Substitutions in a minibinder against Myxococcia Dps

The binding site on Dps, the DNA starvation/stationary phase protection protein from Myxococcia, poses a problem of mixed chemistry. Its helices expose small and nonpolar side chains among polar and charged ones, and an adjoining loop carries hydroxyl and carboxylate groups. A binder must complement this surface while offsetting the cost of displacing water from it. All structures and outcomes described here are computed predictions, not experimental measurements.

Target sequence: MNLRFPSHISLSEKNRSQLVDVLNAQLANALDLWSQLKQAHWNLRGRFFISRHELFDALAEHLQQHADDLAERASALGGYAQGTVRLAAHNSTLEEHDLGAVNGQAHVQSLVARYAAHSASLRIAIGTSQTMGDPASEDLLSGQLREVEKDMWFLESHLAD

Starting minibinder, 86 residues: HHHSSSDESERRDRRIERFLRRALPALKSILEDAQSGGGDDSDAVRARAFNALQQIREYIEEFASDPQTRRRLSRLVDELEAEFQQ

Co-folded model of the target and the binder:
Amino acid sequence: MNLRFPSHISLSEKNRSQLVDVLNAQLANALDLWSQLKQAHWNLRGRFFISRHELFDALAEHLQQHADDLAERASALGGYAQGTVRLAAHNSTLEEHDLGAVNGQAHVQSLVARYAAHSASLRIAIGTSQTMGDPASEDLLSGQLREVEKDMWFLESHLAD
Amino acid sequence: HHHSSSDESERRDRRIERFLRRALPALKSILEDAQSGGGDDSDAVRARAFNALQQIREYIEEFASDPQTRRRLSRLVDELEAEFQQ
């Protein structure tokens, strides 16, 4: 049982505990992806530098907000958010960024693959929240999925050339 | 080099398995409750749970690295689905 605090949210302790685990898994992925976007932002060289440099940073800000919202939902359900660097490394299901990438296309290709994995993991979390009767977590996760898919489209559009 | 890459894939597959072992019991619990409770809601709940199981199957096939791990995790999904089908 991973509940540490009381909660008056109208869900059973069993369901709240399982939702907290699902939310913490998505929190780890969000923090990991934030760091990969920043890694690309810091190490990008080459063509379209300014647009890609600024794009990666703007996308990282989206993941930062996603992480905060996931952590706070887990806390509201009575859980303990697991958001340190070490916890994210321990729990994230994402593959590491291509640490050999230099040019923007290499960075974008790596990030698109991580976005696809994060998107797929979010869909599982949405389905789990839905089956557990938690419309608030389902709505939160669905909103994040919409933004992740829009951001993935932005990244993919840099691969057209 | 090969050792390092293989080790990372194995660690990531363990993290995927850990994530799924949290999600699958949630779905099983819901299916158990729907089977016990009966009523009109139970068909809709079962349909949503089976849809979630299918999403998990697709996730395993695309993102788990080791073929033996993919087969093992997919069998867990298949067994759960079969347990609650009519």
């Amino acid at each position: 049982m991973n509940l540490r605090f009381p909660s008056h949210i109208s869900l059973s302790e069993k369901n709240r505990s399982q939702l907290v685990d699902v939310l913490n898994a998505q929190l780890a992925n969000a923090l990991d992806l934030w760091s990969q976007l920043k890694q690309a932002h810091w190490n990008l060289r080459g063509r379209f530098f300014i647009s890609r440099h600024e794009l990666f940073d703007a996308l990282a800000e989206h993941l930062q907000q996603h992480a905060d919202d996931l952590a706070e939902r887990a806390s509201a359900l009575g859980g303990y958010a697991q958001g340190t660097v070490r916890l994210a490394a321990h729990n994230s299901t994402l593959e590491e960024h291509d640490l050999g990438a230099v040019n923007g296309q290499a960075h974008v290709q790596s990030l698109v693959a991580r976005y696809a994995a994060h998107s797929a993991s979010l869909r599982i979390a949405i389905g789990t929240s839905q089956t557990m009767g938690d419309p608030a977590s389902e709505d939160l996760l669905s909103g994040q999925l919409r933004e992740v898919e829009k951001d993935m489209w932005f990244l993919e559009s840099h691969l057209a050339d | 080099h090969h050792h390092s890459s293989s080790d990372e894939s194995e660690r990531r597959d363990r993290r995927i398995e850990r994530f799924l072992r949290r999600a699958l019991p949630a779905l099983k619990s819901i299916l158990e409750d729907a089977q016990s409770g009966g009523g009109d809601d139970s068909d809709a709940v079962r349909a949503r749970a089976f849809n979630a199981l299918q999403q998990i199957r697709e996730y395993i096939e695309e993102f788990a690295s080791d073929p033996q791990t993919r087969r093992r995790l997919s069998r867990l999904v298949d067994e759960l689905e079969a347990e609650f089908q009519q």

1. R12V probably improves binding. In the binder's first helix, Arg12 lies against Thr93, Leu94 and Glu95 of the target loop, whereas Val12 touches only Glu95. Binder Phe19 also loses contact with target Thr93. Lost contacts do not explain a gain, although a compact side chain may be easier to accommodate here than a long, flexible one. Val12 is carried forward.

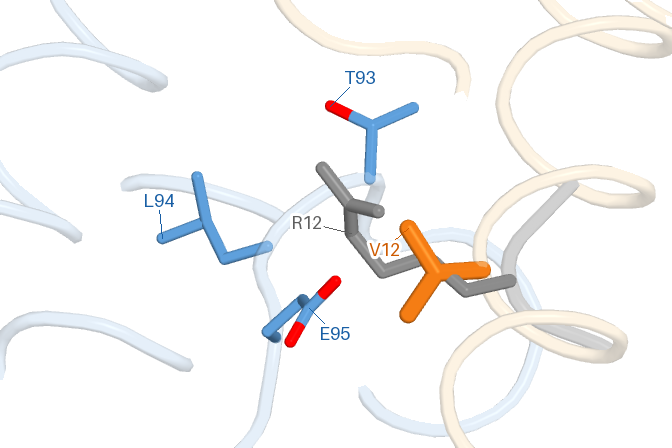
R12V beside target Thr93, Leu94 and Glu95, with the old side chain in gray, the new one in orange and target residues in blue. In every panel, a dashed line is a polar contact in that particular model; the text counts only contacts that most of the models share.

2. Introducing R15L into the binder sharply lowers its predicted affinity for the target. Arg15, in the first helix, rests against target His90, Asn91 and Ser92 and hydrogen-bonds to the Ser92 backbone. With leucine, the binder cannot be placed reliably. Leucine has neither arginine's reach nor its hydrogen-bond donors, which may account for the loss.

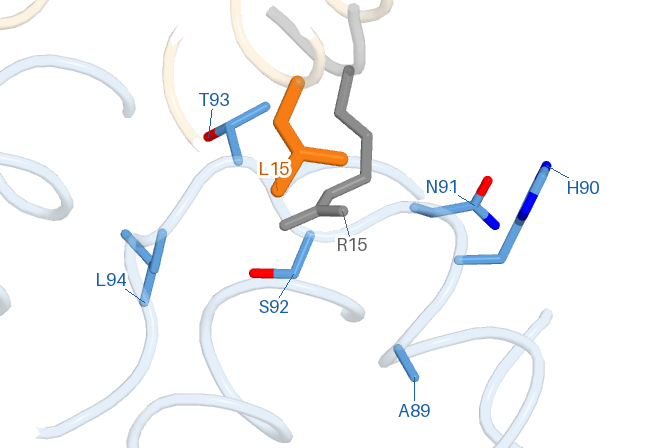
R15L with the target segment from Ala89 to Leu94.

3. For Y59F, the prediction is that binding deteriorates. Tyr59, in the binder's second helix, contacts target Ala120, Ser121 and Ile124 and hydrogen-bonds to Thr93. Phenylalanine keeps the ring contacts but lacks the hydroxyl and loses the bond, which appears useful in this particular design. Tyr59 stays in the best design so far.

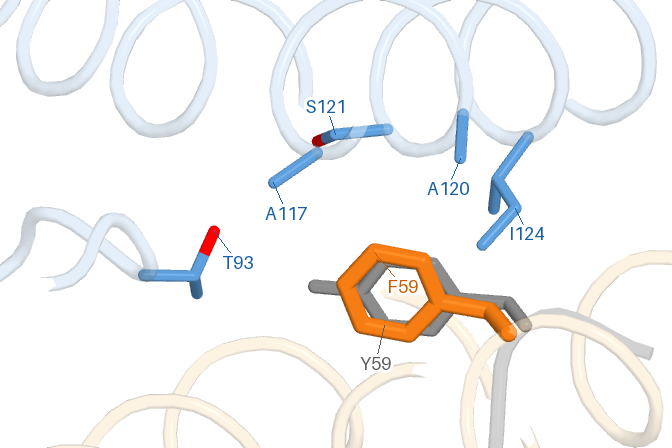
Y59F with target Thr93, Ala120, Ser121 and Ile124.

4. Relative to the best design so far, V12H makes the modelled interaction weaker. Valine and histidine both touch target Glu95, so the contacts do not explain the difference. The larger, polar imidazole may fit less comfortably beside the loop than valine does.

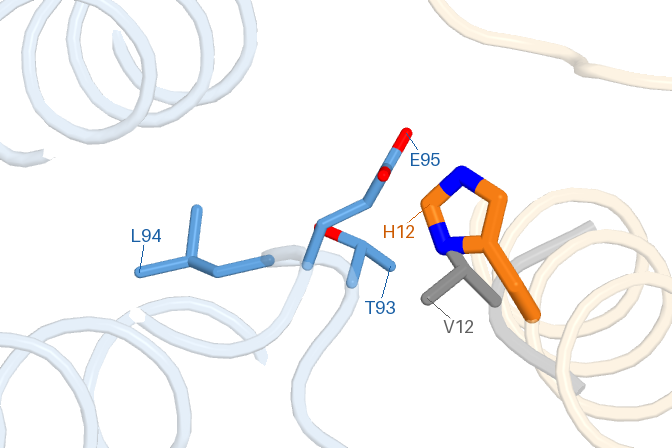
V12H beside target Thr93, Leu94 and Glu95.

5. Carrying S29N, the binder forms a predicted interaction that roughly matches that of the best design so far. Asparagine preserves the hydrogen bond from this first-helix position to target Lys14, plausibly because its amide can accept a bond as the serine hydroxyl does. Binder Ala26, Arg48 and Ala52 lose their respective contacts with target Gln18, Gln130 and Gly127, at no evident net cost. Ser29 is retained.

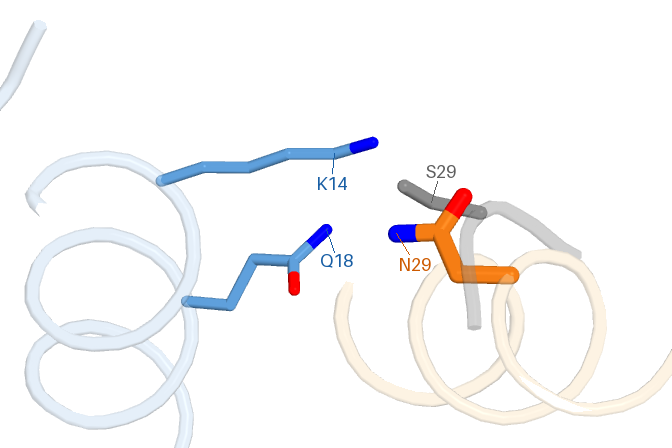
S29N with target Lys14 and Gln18.

6. Predicted affinity for the R15H variant goes down steeply. No dependable binding geometry emerges to compare with arginine's contacts along target His90, Asn91 and Ser92. Histidine can donate a hydrogen bond, yet it shares leucine's outcome. Polarity alone therefore seems insufficient, and arginine's length or positive charge may be what suits the backbone of the target loop.

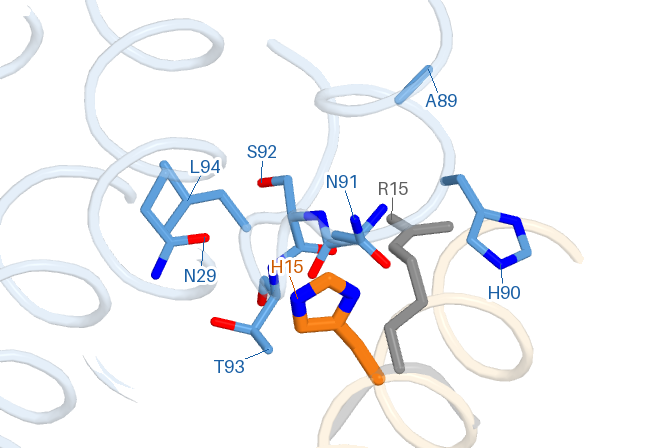
R15H, laid onto the earlier design's pose, with target Ala89 to Leu94.

7. F63Y probably makes little difference to binding. Phe63, in the binder's second helix, covers target Ala116, Ala117 and Ala120. Tyrosine stays against Ala117 and Ala120 and hydrogen-bonds to the backbone of Ala116 and Ala117. These bonds may only repay the cost of removing water from the hydroxyl. The substitution is not adopted.

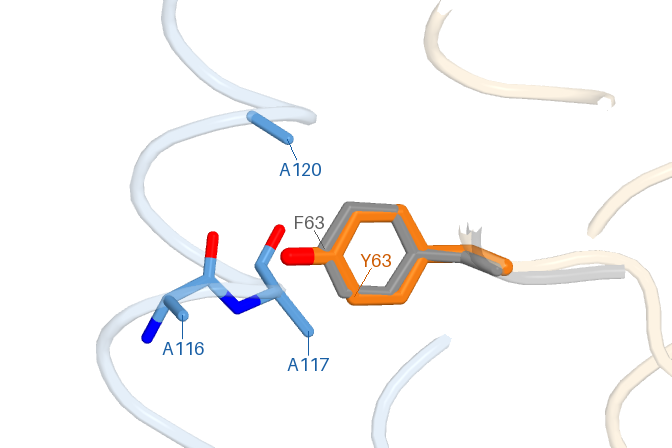
F63Y with target Ala116, Ala117 and Ala120.

8. Introducing I16S greatly lowers the binder's computed affinity. Ile16, in the first helix, sits against target Thr93, and the serine variant has no trustworthy placement on the target. A small polar side chain probably cannot replace the nonpolar surface that isoleucine offers the threonine, and serine may also destabilize the binder's helix.

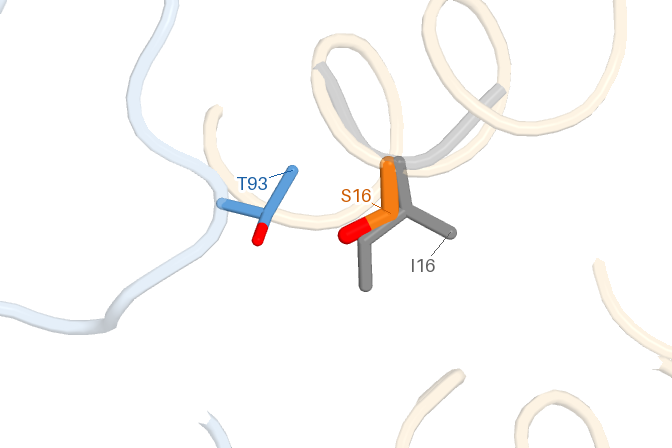
I16S beside target Thr93.

9. With A52V, predicted binding improves. Both side chains contact target Gly127 from the second helix, while binder Leu27 loses its contact with target Thr131 in the variant. Valine gains no new partner, but glycine's lack of a side chain leaves room on the target helix that valine may fill better than alanine. Val52 is carried forward with Val12.

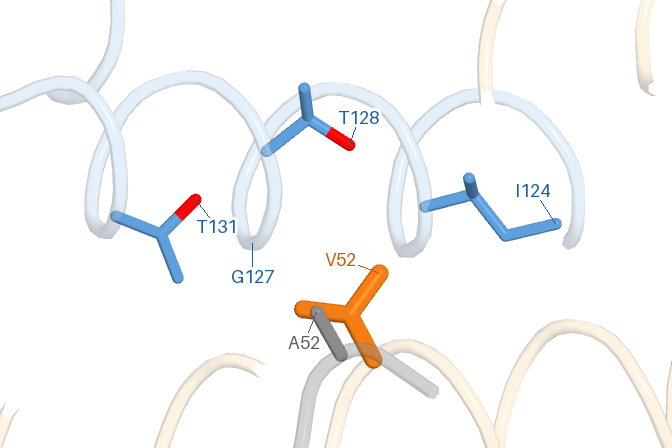
A52V with target Ile124, Gly127, Thr128 and Thr131.

10. Relative to the best design so far, which now contains Val52, F63Y makes the modelled interaction neither appreciably stronger nor weaker. Tyrosine again bonds to the backbone of target Ala116 and Ala117, but of phenylalanine's nonpolar contacts it keeps only Ala117. The polar gain may be offset by poorer coverage of the alanines. Phe63 is retained.

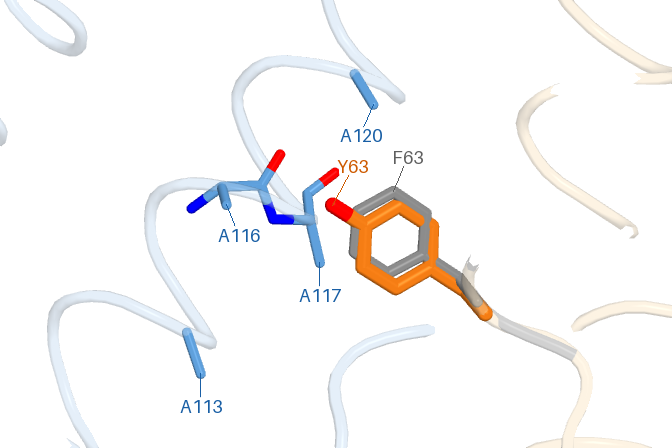
F63Y with target Ala113, Ala116, Ala117 and Ala120.

11. Carrying S29Y, the binder is expected to interact more weakly than the best design so far. Tyrosine leans against target Lys14 but loses serine's hydrogen bond to it, and binder Glu8 loses contact with target Glu96. Since asparagine keeps the bond and is tolerated, a small hydrogen-bond acceptor seems to suit this lysine better than a bulky ring.

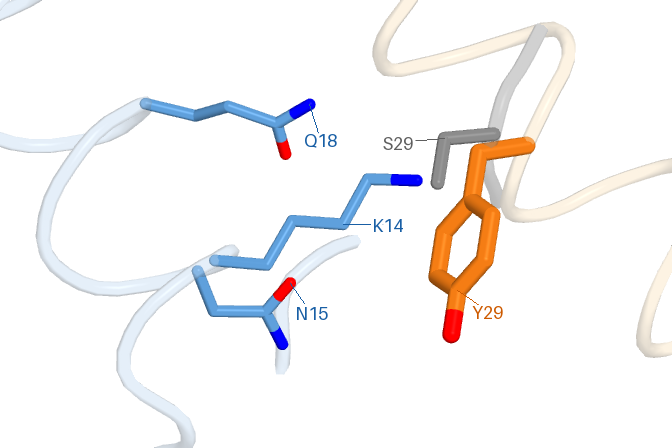
S29Y with target Lys14, Asn15 and Gln18.

12. Predicted affinity for the Y59F variant, now made alongside Val52, goes up. As in variant 3, the ring keeps its contacts with target Ala120, Ser121 and Ile124 and loses the hydrogen bond to Thr93, so these contacts do not explain the reversal. The two parent sequences differ only by A52V. Valine may shift how the second helix sits, making a purely nonpolar ring preferable at position 59. Phe59 is carried forward.

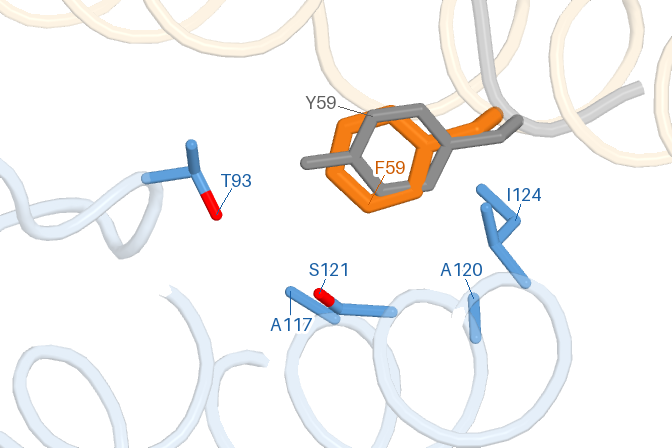
Y59F with target Thr93, Ala117, Ala120, Ser121 and Ile124.

13. V12R, which restores the starting residue, probably impairs binding severely. Arginine keeps valine's contact with target Glu95 and adds a salt bridge to it, while binder Arg15 loses contact with target His90. The charge pair may not repay the cost of immobilizing and desolvating arginine, which may also disturb nearby Arg15. Variants 1 and 4 likewise point to a compact side chain here.

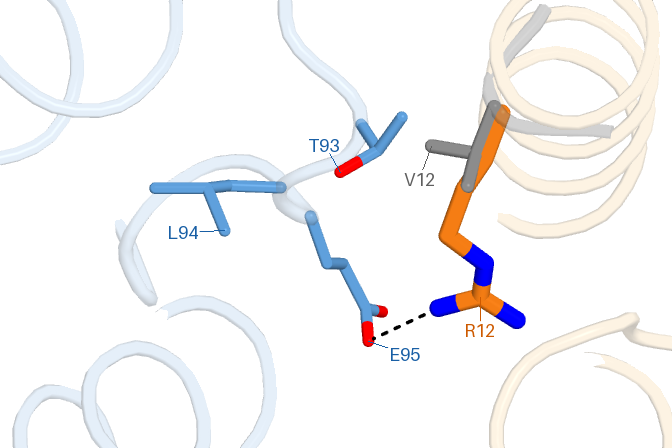
V12R beside target Thr93, Leu94 and Glu95.

14. Introducing R48Q into the binder keeps its predicted affinity about the same. Arg48, in the second helix, touches target Gln130. Glutamine maintains that contact, hydrogen-bonds to Gln130 and also reaches Thr131. The new bond may simply replace bonds that both amides would otherwise make with water. Arg48 is retained.

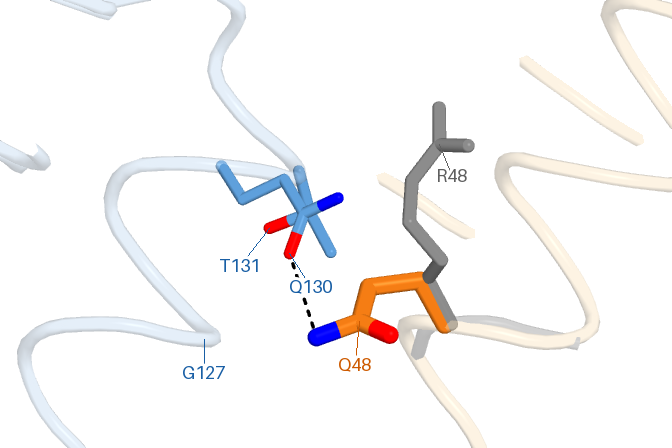
R48Q with target Gly127, Gln130 and Thr131.

15. For F63Y, now alongside Phe59, predicted binding holds steady. Tyrosine again bonds to the backbone of target Ala116 and Ala117 and rests on Ala117, giving up phenylalanine's nonpolar contacts with Ala116 and Ala120. The hydroxyl appears to bring no net benefit in any background tested, and Phe63 stays.

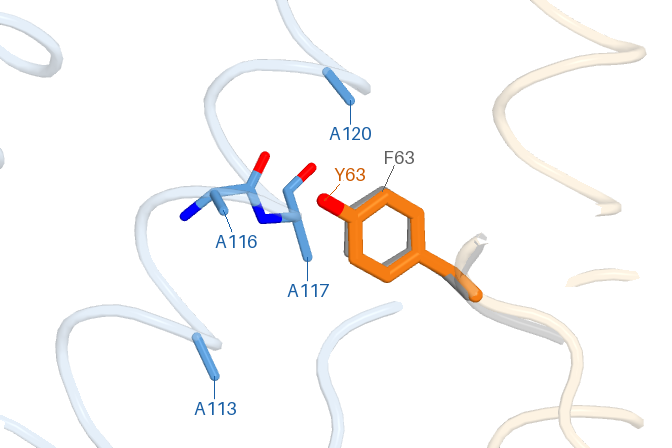
F63Y beside target Ala113, Ala116, Ala117 and Ala120.

The best design overall is variant 12, R12V/A52V/Y59F. It is predicted to bind far better than the starting design, and its interface is modelled with confidence.

Final sequence: HHHSSSDESERVDRRIERFLRRALPALKSILEDAQSGGGDDSDAVRARAFNVLQQIREFIEEFASDPQTRRRLSRLVDELEAEFQQ

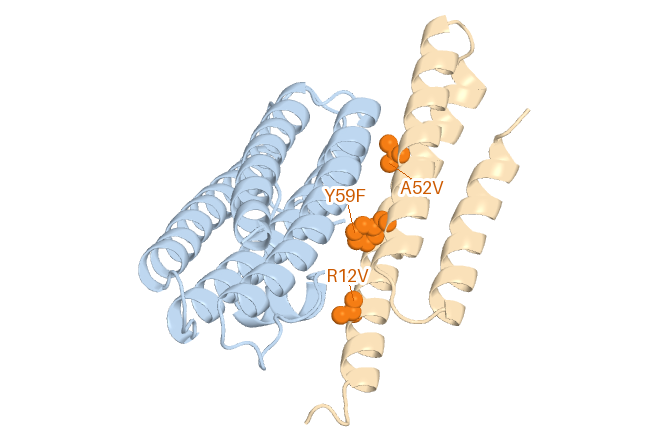
The final complex, with the target in pale blue, the binder in pale orange and the side chains of R12V/A52V/Y59F as orange spheres.

At the target loop, the predictions favor a first helix with a long, cationic hydrogen-bond donor at position 15 and a substantial nonpolar side chain at position 16. In the final model, binder Arg15 bonds to the backbone of target Ser92 and Leu94, and binder Ile16 meets Thr93. Compact valine is preferred at position 12, despite the negative charge of target Glu95. Farther along the helix, position 29 suits a small acceptor, serine or asparagine, facing target Lys14.

On the second helix, the predictions favor nonpolar coverage: Val52 over target Gly127, Phe59 across Ala120, Ser121 and Ile124, and either phenylalanine or tyrosine at position 63 near Ala117. Phe59 is preferred only with Val52 present. Binder Phe19 and Ile56 also contact target Ile124, and binder Arg18 and Arg22 engage target His90 and Asp21, respectively, although no variant tests these positions.

The predictions argue against shortening Arg15, making position 16 small and polar, or placing bulky side chains at positions 12 and 29. They also caution against valuing an added hydrogen bond or salt bridge for its own sake, since those introduced at positions 12, 48 and 63 bring no gain in computed affinity.